Scientist: The target is a helix-turn-helix transcriptional regulator from Bacillota: MTNKNNYGIIVLTKKEGLKTRMENRIKELRKPLGLSQHRLGKRSGVTRITINRIETENTVPTLKVANDIANTLGVCIYQVFDLDGTGRYKCLNCNCDNN

The starting antibody Fv is: VH: QVQLVQSGAEVKKPGASVKVSCKASGYTDDTDAFHWVRQAPGQGLEWMGYILLKVGLMKYAQNFQDRVTMTRDTSISTAYMELSRLRSDDTAVYYCARLKFSEDEEDEDYWGQGTTVTVSS VL: DIVMSQSPSSLSASVGDRVTITCKSSQSSYDDFFFDDRRAWYQQKPGKSPKLLIYWEDKRESGVPDRFSGSGSGTDFTLTISSLQPEDFATYYCQQGPPRVTFGQGTKLEIK

Co-folded model of the target and the binder:
Amino acid sequence: MTNKNNYGIIVLTKKEGLKTRMENRIKELRKPLGLSQHRLGKRSGVTRITINRIETENTVPTLKVANDIANTLGVCIYQVFDLDGTGRYKCLNCNCDNN
Amino acid sequence: QVQLVQSGAEVKKPGASVKVSCKASGYTDDTDAFHWVRQAPGQGLEWMGYILLKVGLMKYAQNFQDRVTMTRDTSISTAYMELSRLRSDDTAVYYCARLKFSEDEEDEDYWGQGTTVTVSS
Amino acid sequence: DIVMSQSPSSLSASVGDRVTITCKSSQSSYDDFFFDDRRAWYQQKPGKSPKLLIYWEDKRESGVPDRFSGSGSGTDFTLTISSLQPEDFATYYCQQGPPRVTFGQGTKLEIK
Repeated sequence: MTNKNNYGIIVLTKKEGLKTRMENRIKELRKPLGLSQHRLGKRSGVTRITINRIETENTVPTLKVANDIANTLGVCIYQVFDLDGTGRYKCLNCNCDNN
Repeated sequence: QVQLVQSGAEVKKPGASVKVSCKASGYTDDTDAFHWVRQAPGQGLEWMGYILLKVGLMKYAQNFQDRVTMTRDTSISTAYMELSRLRSDDTAVYYCARLKFSEDEEDEDYWGQGTTVTVSS
Repeated sequence: DIVMSQSPSSLSASVGDRVTITCKSSQSSYDDFFFDDRRAWYQQKPGKSPKLLIYWEDKRESGVPDRFSGSGSGTDFTLTISSLQPEDFATYYCQQGPPRVTFGQGTKLEIK
């Protein structure tokens, strides 16, 4: 957790109850591929319950799990997770576009 | 109930572009994909790619990647396929489809009526 | 590129015959989803859009008669029509995917 003031940032996050939240497009990407949470979990090395927690933003995945999910979906990790909080789903420092 | 309705037949000259539309009527799920499949006269089915309706991400078949563009307008539940630099062997019926990939019995497979594109000098 | 080898390319048969159409992937789709059962069979009649018969290798789509069945193993899968009817003359396509989608070249089934 990187911040200018750990107490200020932590207090605001806990007060809003959104500390562990990271937006994603897992549902929008897996459903057209016919992948249930269970099948996505099997391919990503986690349980269906863990996929559901990640998808519903109740748990932030580890870096490895996030990468395995993106690889299973066949897209760049920035297309799956809102890693910078902007809602753009785009890496500004790399060339992760679909061609 | 759910229908995929495509735009009408097109006649084009070599080198031109064509844009085919596909409108979902009775459709309420914005997490679907629209697939495009063409069929030249007397030939088999050839997948061209898909676009995800909600997020707008697409995946193109390799042999169309330099000439095809897929777009959508979610406000009217419509997908578009544009093929550029047309040549005579692009003469085909172009289908849009929602393909059934889940094991859920209530998931459905739908095809549009097809759009005939004729490319001739 | 994945190529689906469908055989036979054409077939003549009589009403009541048992017909089998076979499809084989020339490249494995295993890199995406090992032993993926996401294979389908389509029927197409002249002037009509394709109609799904079998999905997930062996599941029959709603409204499809029980004389149609699918099975498969590894890179091979089959469509069987157990007792051919006059309305079954058509062209049949196998399909594999996602994330990429590939259709076989088709089998034209003619009734004697």

Where do they meet?

Colleague: Mainly along the target's R25 to L35, with R39, R43 and the stretch around G74 alongside. The structures and outcomes all come from prediction, with no binding measured. Numbering is sequential along each chain; binder residues carry VH or VL, and unlabelled ones are the target's.

Scientist: What about VH K54→P with VL F34→N? The lysine forms a salt bridge with E28, and the phenylalanine grazes R43.

Colleague: The modelled interaction gets weaker. Proline meets E28 without a charge, and asparagine has no steady contact. VL R38 also nears R43, which may add repulsion.

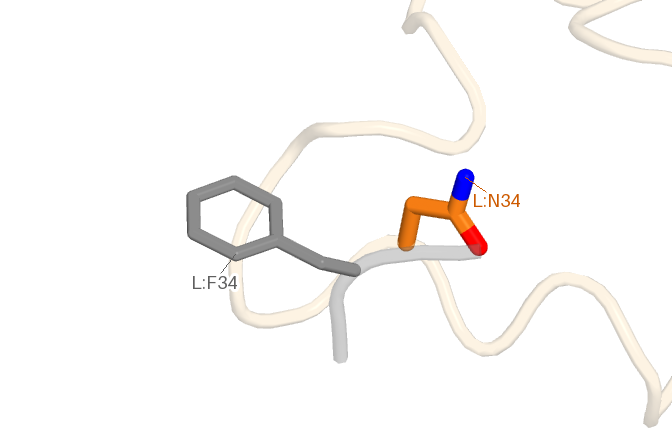
VL F34→N, old side chain gray and new orange, with the old binder overlaid on the new pose and no target residue (blue elsewhere) close enough to draw. In every panel, a dashed line is a polar contact in that particular model; the text counts only contacts that most of the models share.

Scientist: And VH T31→F with VH S102→T? The threonine brushes E28, K31 and P32, the serine G34.

Colleague: This variant scores about level with the baseline. Phenylalanine rests against K27, E28, K31 and P32, but VH K54 loses its salt bridge, perhaps cancelling the gain.

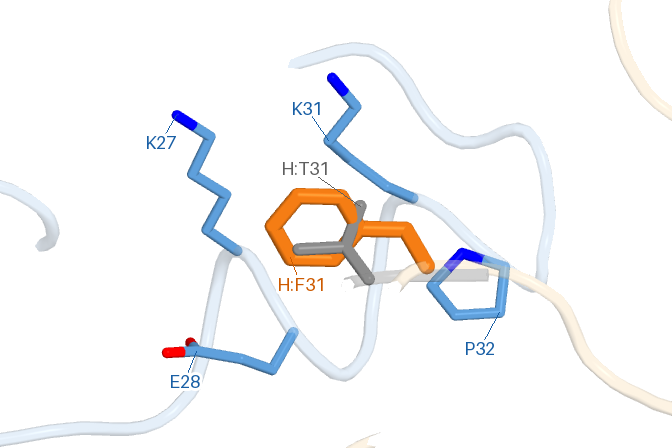
VH T31→F beside target K27, E28, K31 and P32.

Scientist: VH A33→Y, VL F33→R and VL P98→I? The originals respectively skim P32, skim R43 and T72, and press against L33.

Colleague: It scores far below the baseline. No reliable pose emerges, so contacts cannot explain why.

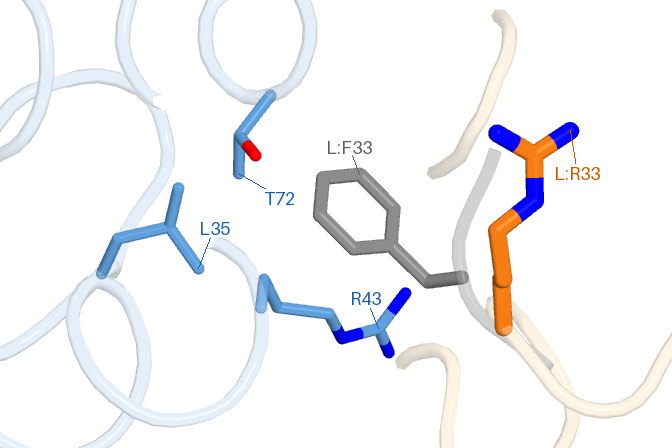
VL F33→R overlaid on the earlier pose, near target L35, R43 and T72.

Scientist: VH D32→K, VH A33→W and VH F101→Q? All three originals lightly touch P32, the phenylalanine also L33 and G34.

Colleague: The modelled interaction gets much weaker, and the placement is too uncertain to blame any one edit.

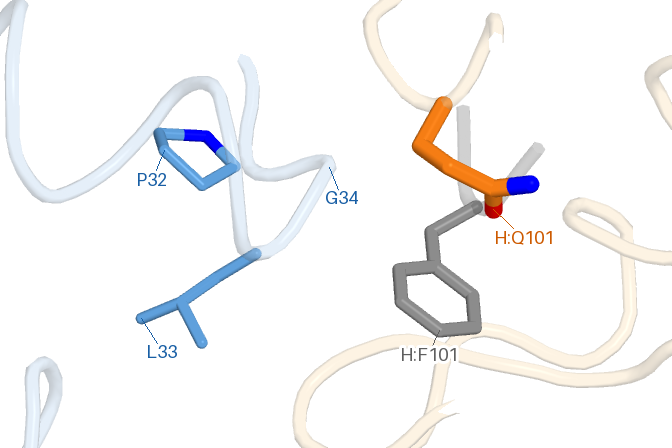
VH F101→Q with target P32, L33 and G34.

Scientist: Take VH D32→Y, VL F33→I and VL P98→Y, at the light contacts with P32, R43 and T72 and the firmer one with L33.

Colleague: That scores below the baseline. Both tyrosines retain those contacts and VH S102 settles against G34, but isoleucine has no steady partner and VH K54 loses its salt bridge. The losses may outweigh the gain.

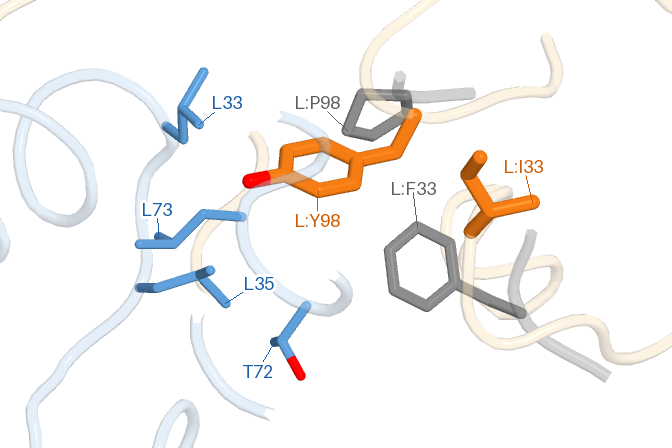
VL P98→Y and VL F33→I near target L33, L35, T72 and L73, old binder overlaid on the new pose.

Scientist: What of VH K54→H, replacing E28's charged partner, with VL F33→L beside R43 and T72?

Colleague: The modelled interaction weakens. Histidine only grazes E28, leucine only grazes R43, and VH L57 leaves V75. Looser packing by CDR-H2 is a plausible cause.

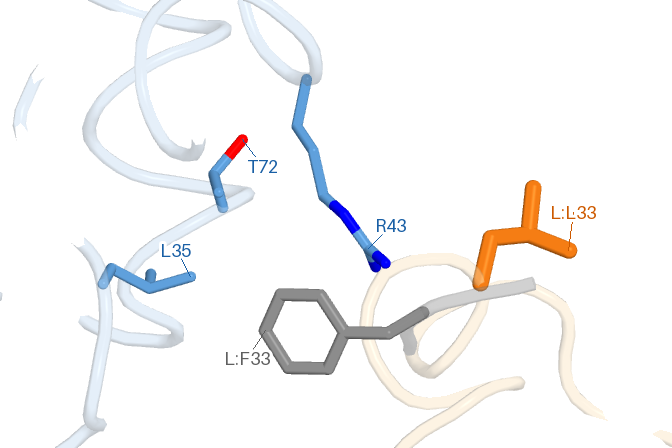
VL F33→L with target L35, R43 and T72.

Scientist: VH Y50→F with VL R38→V? The tyrosine brushes L33, and the arginine hydrogen-bonds to its backbone.

Colleague: The pair scores below the baseline. Phenylalanine leans on P32, while valine merely skims G34. Its short side chain cannot donate a hydrogen bond, which probably matters.

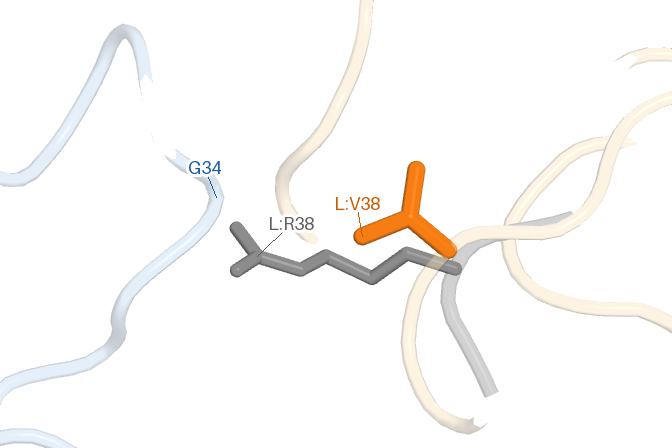
VL R38→V near target G34, old binder overlaid on the new pose.

Scientist: How about VL F33→L, beside R43 and T72, with VL R39→V, where the arginine has no steady contact?

Colleague: The modelled interaction gets weaker. Leucine brushes R43 and valine stays unengaged, so the contacts offer little explanation.

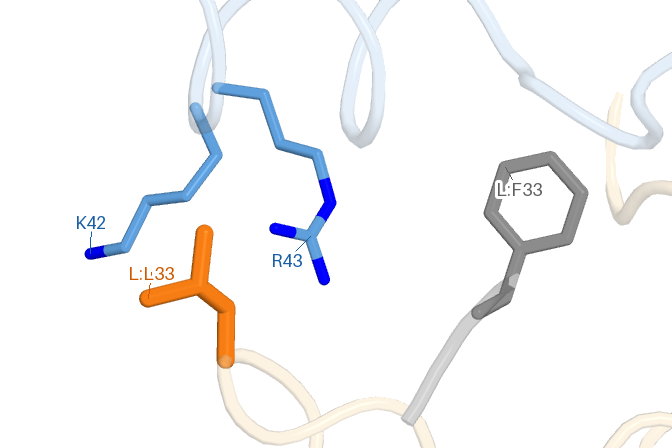
VL F33→L near target K42 and R43, old binder overlaid on the new pose.

Scientist: VL F33→M at that same light contact, with VL W56→Q, whose ring lies against target R39?

Colleague: It scores below the baseline. Methionine grazes R43 and glutamine finds no partner. VH S102 gains a bond to G34's backbone, and VL R38 switches there from L33, approaching the like-charged target R39. Lost aromatic packing and repulsion could both contribute.

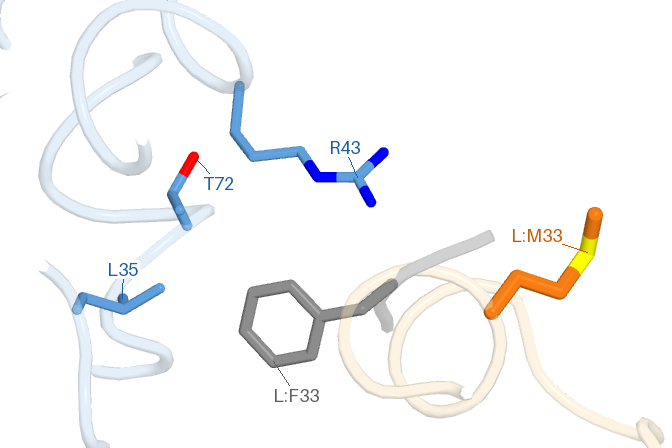
VL F33→M with target L35, R43 and T72.

Scientist: VH E103→Y with VL F33→W? The glutamate pairs with target R39, and the phenylalanine skims R43 and T72.

Colleague: The modelled interaction gets far weaker. Tyrosine just reaches S36, and tryptophan gains no grip. VH L57 and VH K59 lose their hold on G74, V75 and Q79. New salt bridges to K31 apparently cannot replace those contacts and the original charge pair.

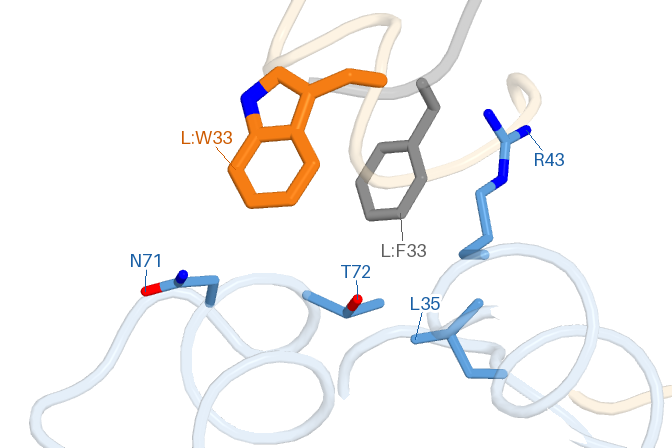
VL F33→W with target L35, R43, N71 and T72.

Scientist: VH Y50→W, VH K54→N and VL D36→S? The originals brush L33, pair with E28 and lack steady contact, respectively.

Colleague: This scores far below the baseline. None of the replacements engages the target, while VH V55 leaves E28 and VH L57 leaves V75. That suggests CDR-H2 is unseated.

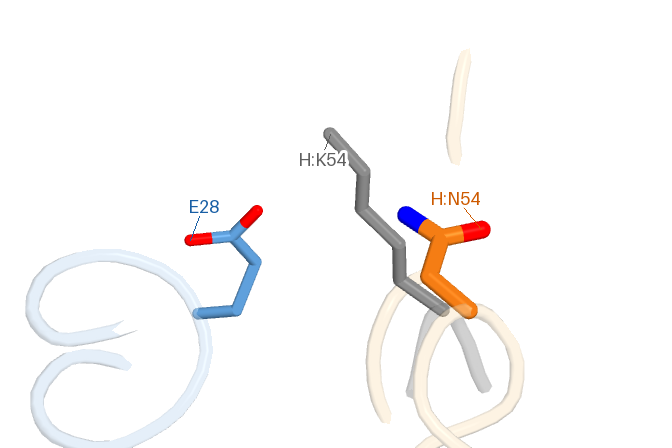
VH K54→N with target E28.

Scientist: And VL F33→L, by R43 and T72, with VL E57→A, which starts without a steady partner?

Colleague: The modelled interaction is essentially unchanged. Leucine now lies against R43 and adds a backbone hydrogen bond, with no evident net benefit. Alanine stays unengaged, and the starting design remains the baseline.

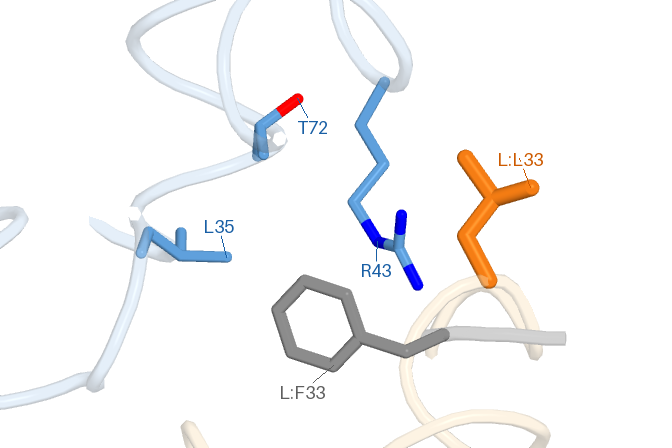
VL F33→L with target L35, R43 and T72.

Scientist: VH F101→L, VL D32→S and VL R38→L? The phenylalanine skims P32 to G34, and the others make backbone hydrogen bonds with R43 and L33, respectively.

Colleague: The variant scores below the baseline. VH L101 nestles against L33, but both hydrogen bonds disappear, probably the greater effect.

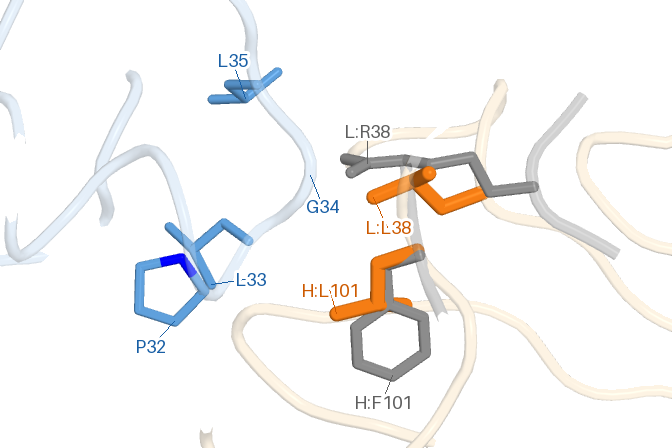
VH F101→L and VL R38→L with target P32, L33, G34 and L35.

Scientist: What about VH T31→F with VH F101→L, replacing light contacts from E28 to G34?

Colleague: The modelled interaction gets stronger, and both edits enter the baseline. Phenylalanine covers K27, E28 and K31, whose side-chain carbons can support a ring. Leucine meets the hydrophobic L33, and VH S102 closes on G34. Neither edit is isolated, but the added packing seems to outweigh losing VH K54's salt bridge.

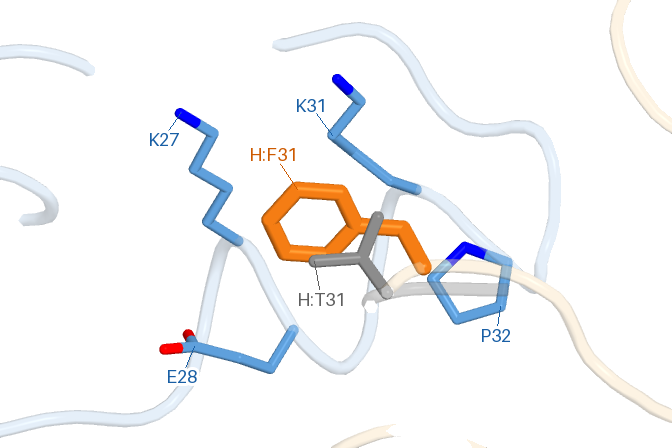
VH T31→F beside target K27, E28, K31 and P32.

Scientist: From there, VH L52→I, VH M58→T and VH D104→E? The leucine sits on L29 and P32, the methionine has a backbone hydrogen bond with N98, and the aspartate has no steady contact.

Colleague: It scores above the baseline, so all three carry forward. Their contacts are unchanged, but VH L57 now also reaches L29. The two beta-branched residues might seat CDR-H2 better, though no single edit can take the credit.

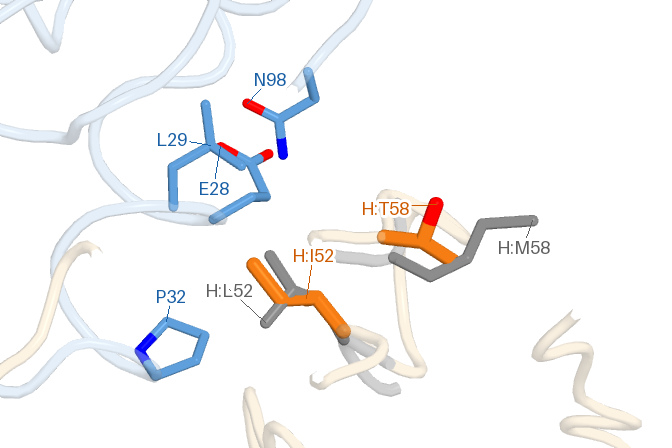
VH L52→I and VH M58→T with target E28, L29, P32 and N98.

Scientist: VH K59→Y with VL R38→S? The lysine bonds to the backbones of G74 and N98, while the arginine bonds to L33's and lies against L35.

Colleague: The modelled interaction gets much weaker. Tyrosine rests on G74 and serine grazes target R39, without those bonds. VH E103 loses its salt bridge, and VL F35 leaves L35 and R43. The long hydrogen-bond donors probably hold neighbouring contacts in place.

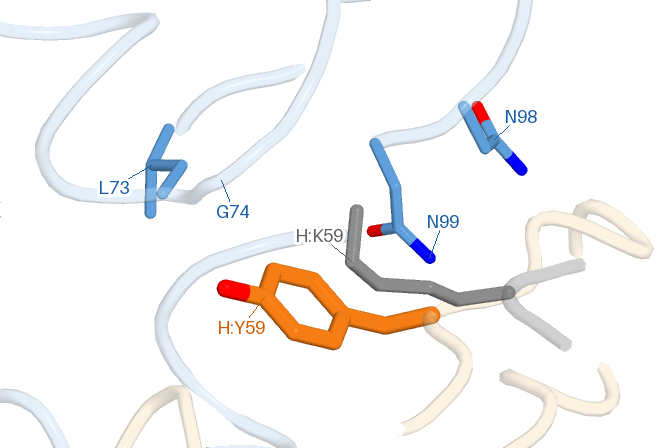
VH K59→Y with target L73, G74, N98 and N99.

Scientist: VH F31→N, VH A33→M and VH I52→V? The ring covers K27, E28 and K31, the alanine brushes P32, and the isoleucine sits on L29 and P32.

Colleague: That scores far below the baseline. Asparagine meets P32 and methionine meets P32 and L33, but valine makes only glancing contacts and VH Y50 leaves L33. Reduced hydrophobic coverage of the helix is a likely cause.

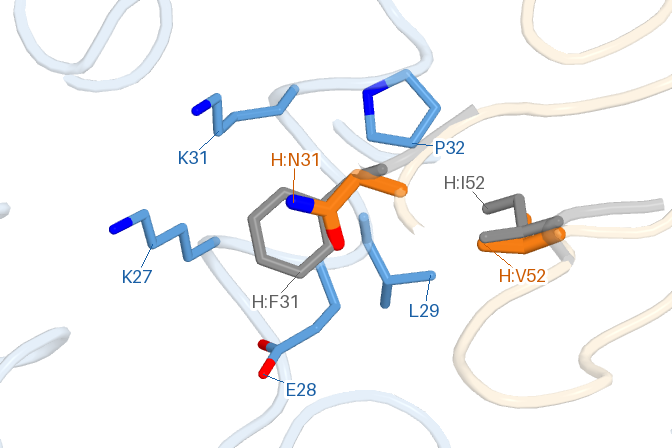
VH F31→N and VH I52→V with target K27, E28, L29, K31 and P32.

Scientist: Which design comes out best?

Colleague: The one carrying VH T31→F, VH L52→I, VH M58→T, VH F101→L and VH D104→E. It scores far above the start, with a confidently predicted interface: VH: QVQLVQSGAEVKKPGASVKVSCKASGYTDDFDAFHWVRQAPGQGLEWMGYIILKVGLTKYAQNFQDRVTMTRDTSISTAYMELSRLRSDDTAVYYCARLKLSEEEEDEDYWGQGTTVTVSS VL: DIVMSQSPSSLSASVGDRVTITCKSSQSSYDDFFFDDRRAWYQQKPGKSPKLLIYWEDKRESGVPDRFSGSGSGTDFTLTISSLQPEDFATYYCQQGPPRVTFGQGTKLEIK

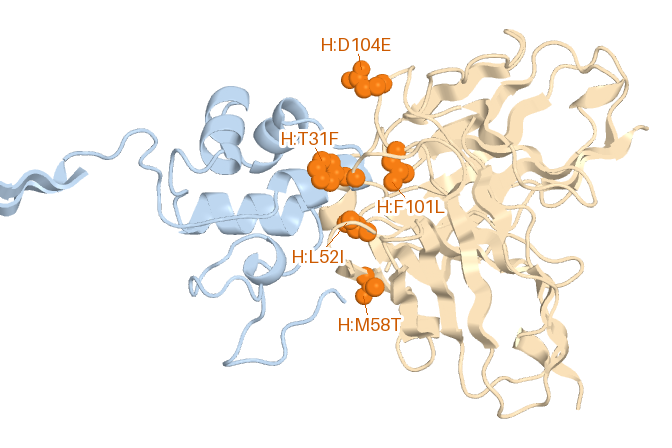
The final complex, target pale blue and binder pale orange, with changed side chains as orange spheres.

Scientist: So what does this target want?

Colleague: The predictions favor hydrophobic cover from K27 to L33: an aromatic ring at VH 31, and aliphatic side chains at VH 52, 57 and 101. Around that, they favor long donors, VH K59 and VL R38, reaching the target's backbone. Target R39 is best met by acidic VH E103 and VL D37 alongside aromatic VL W56, while VL F35 covers L35, R43 and T72.

They argue against shortening VL R38, removing target R39's partners or enlarging VH A33. Every variant replacing VH K54 also scores lower, although its salt bridge appears dispensable. Since the edits always come in groups, each preference remains an inference.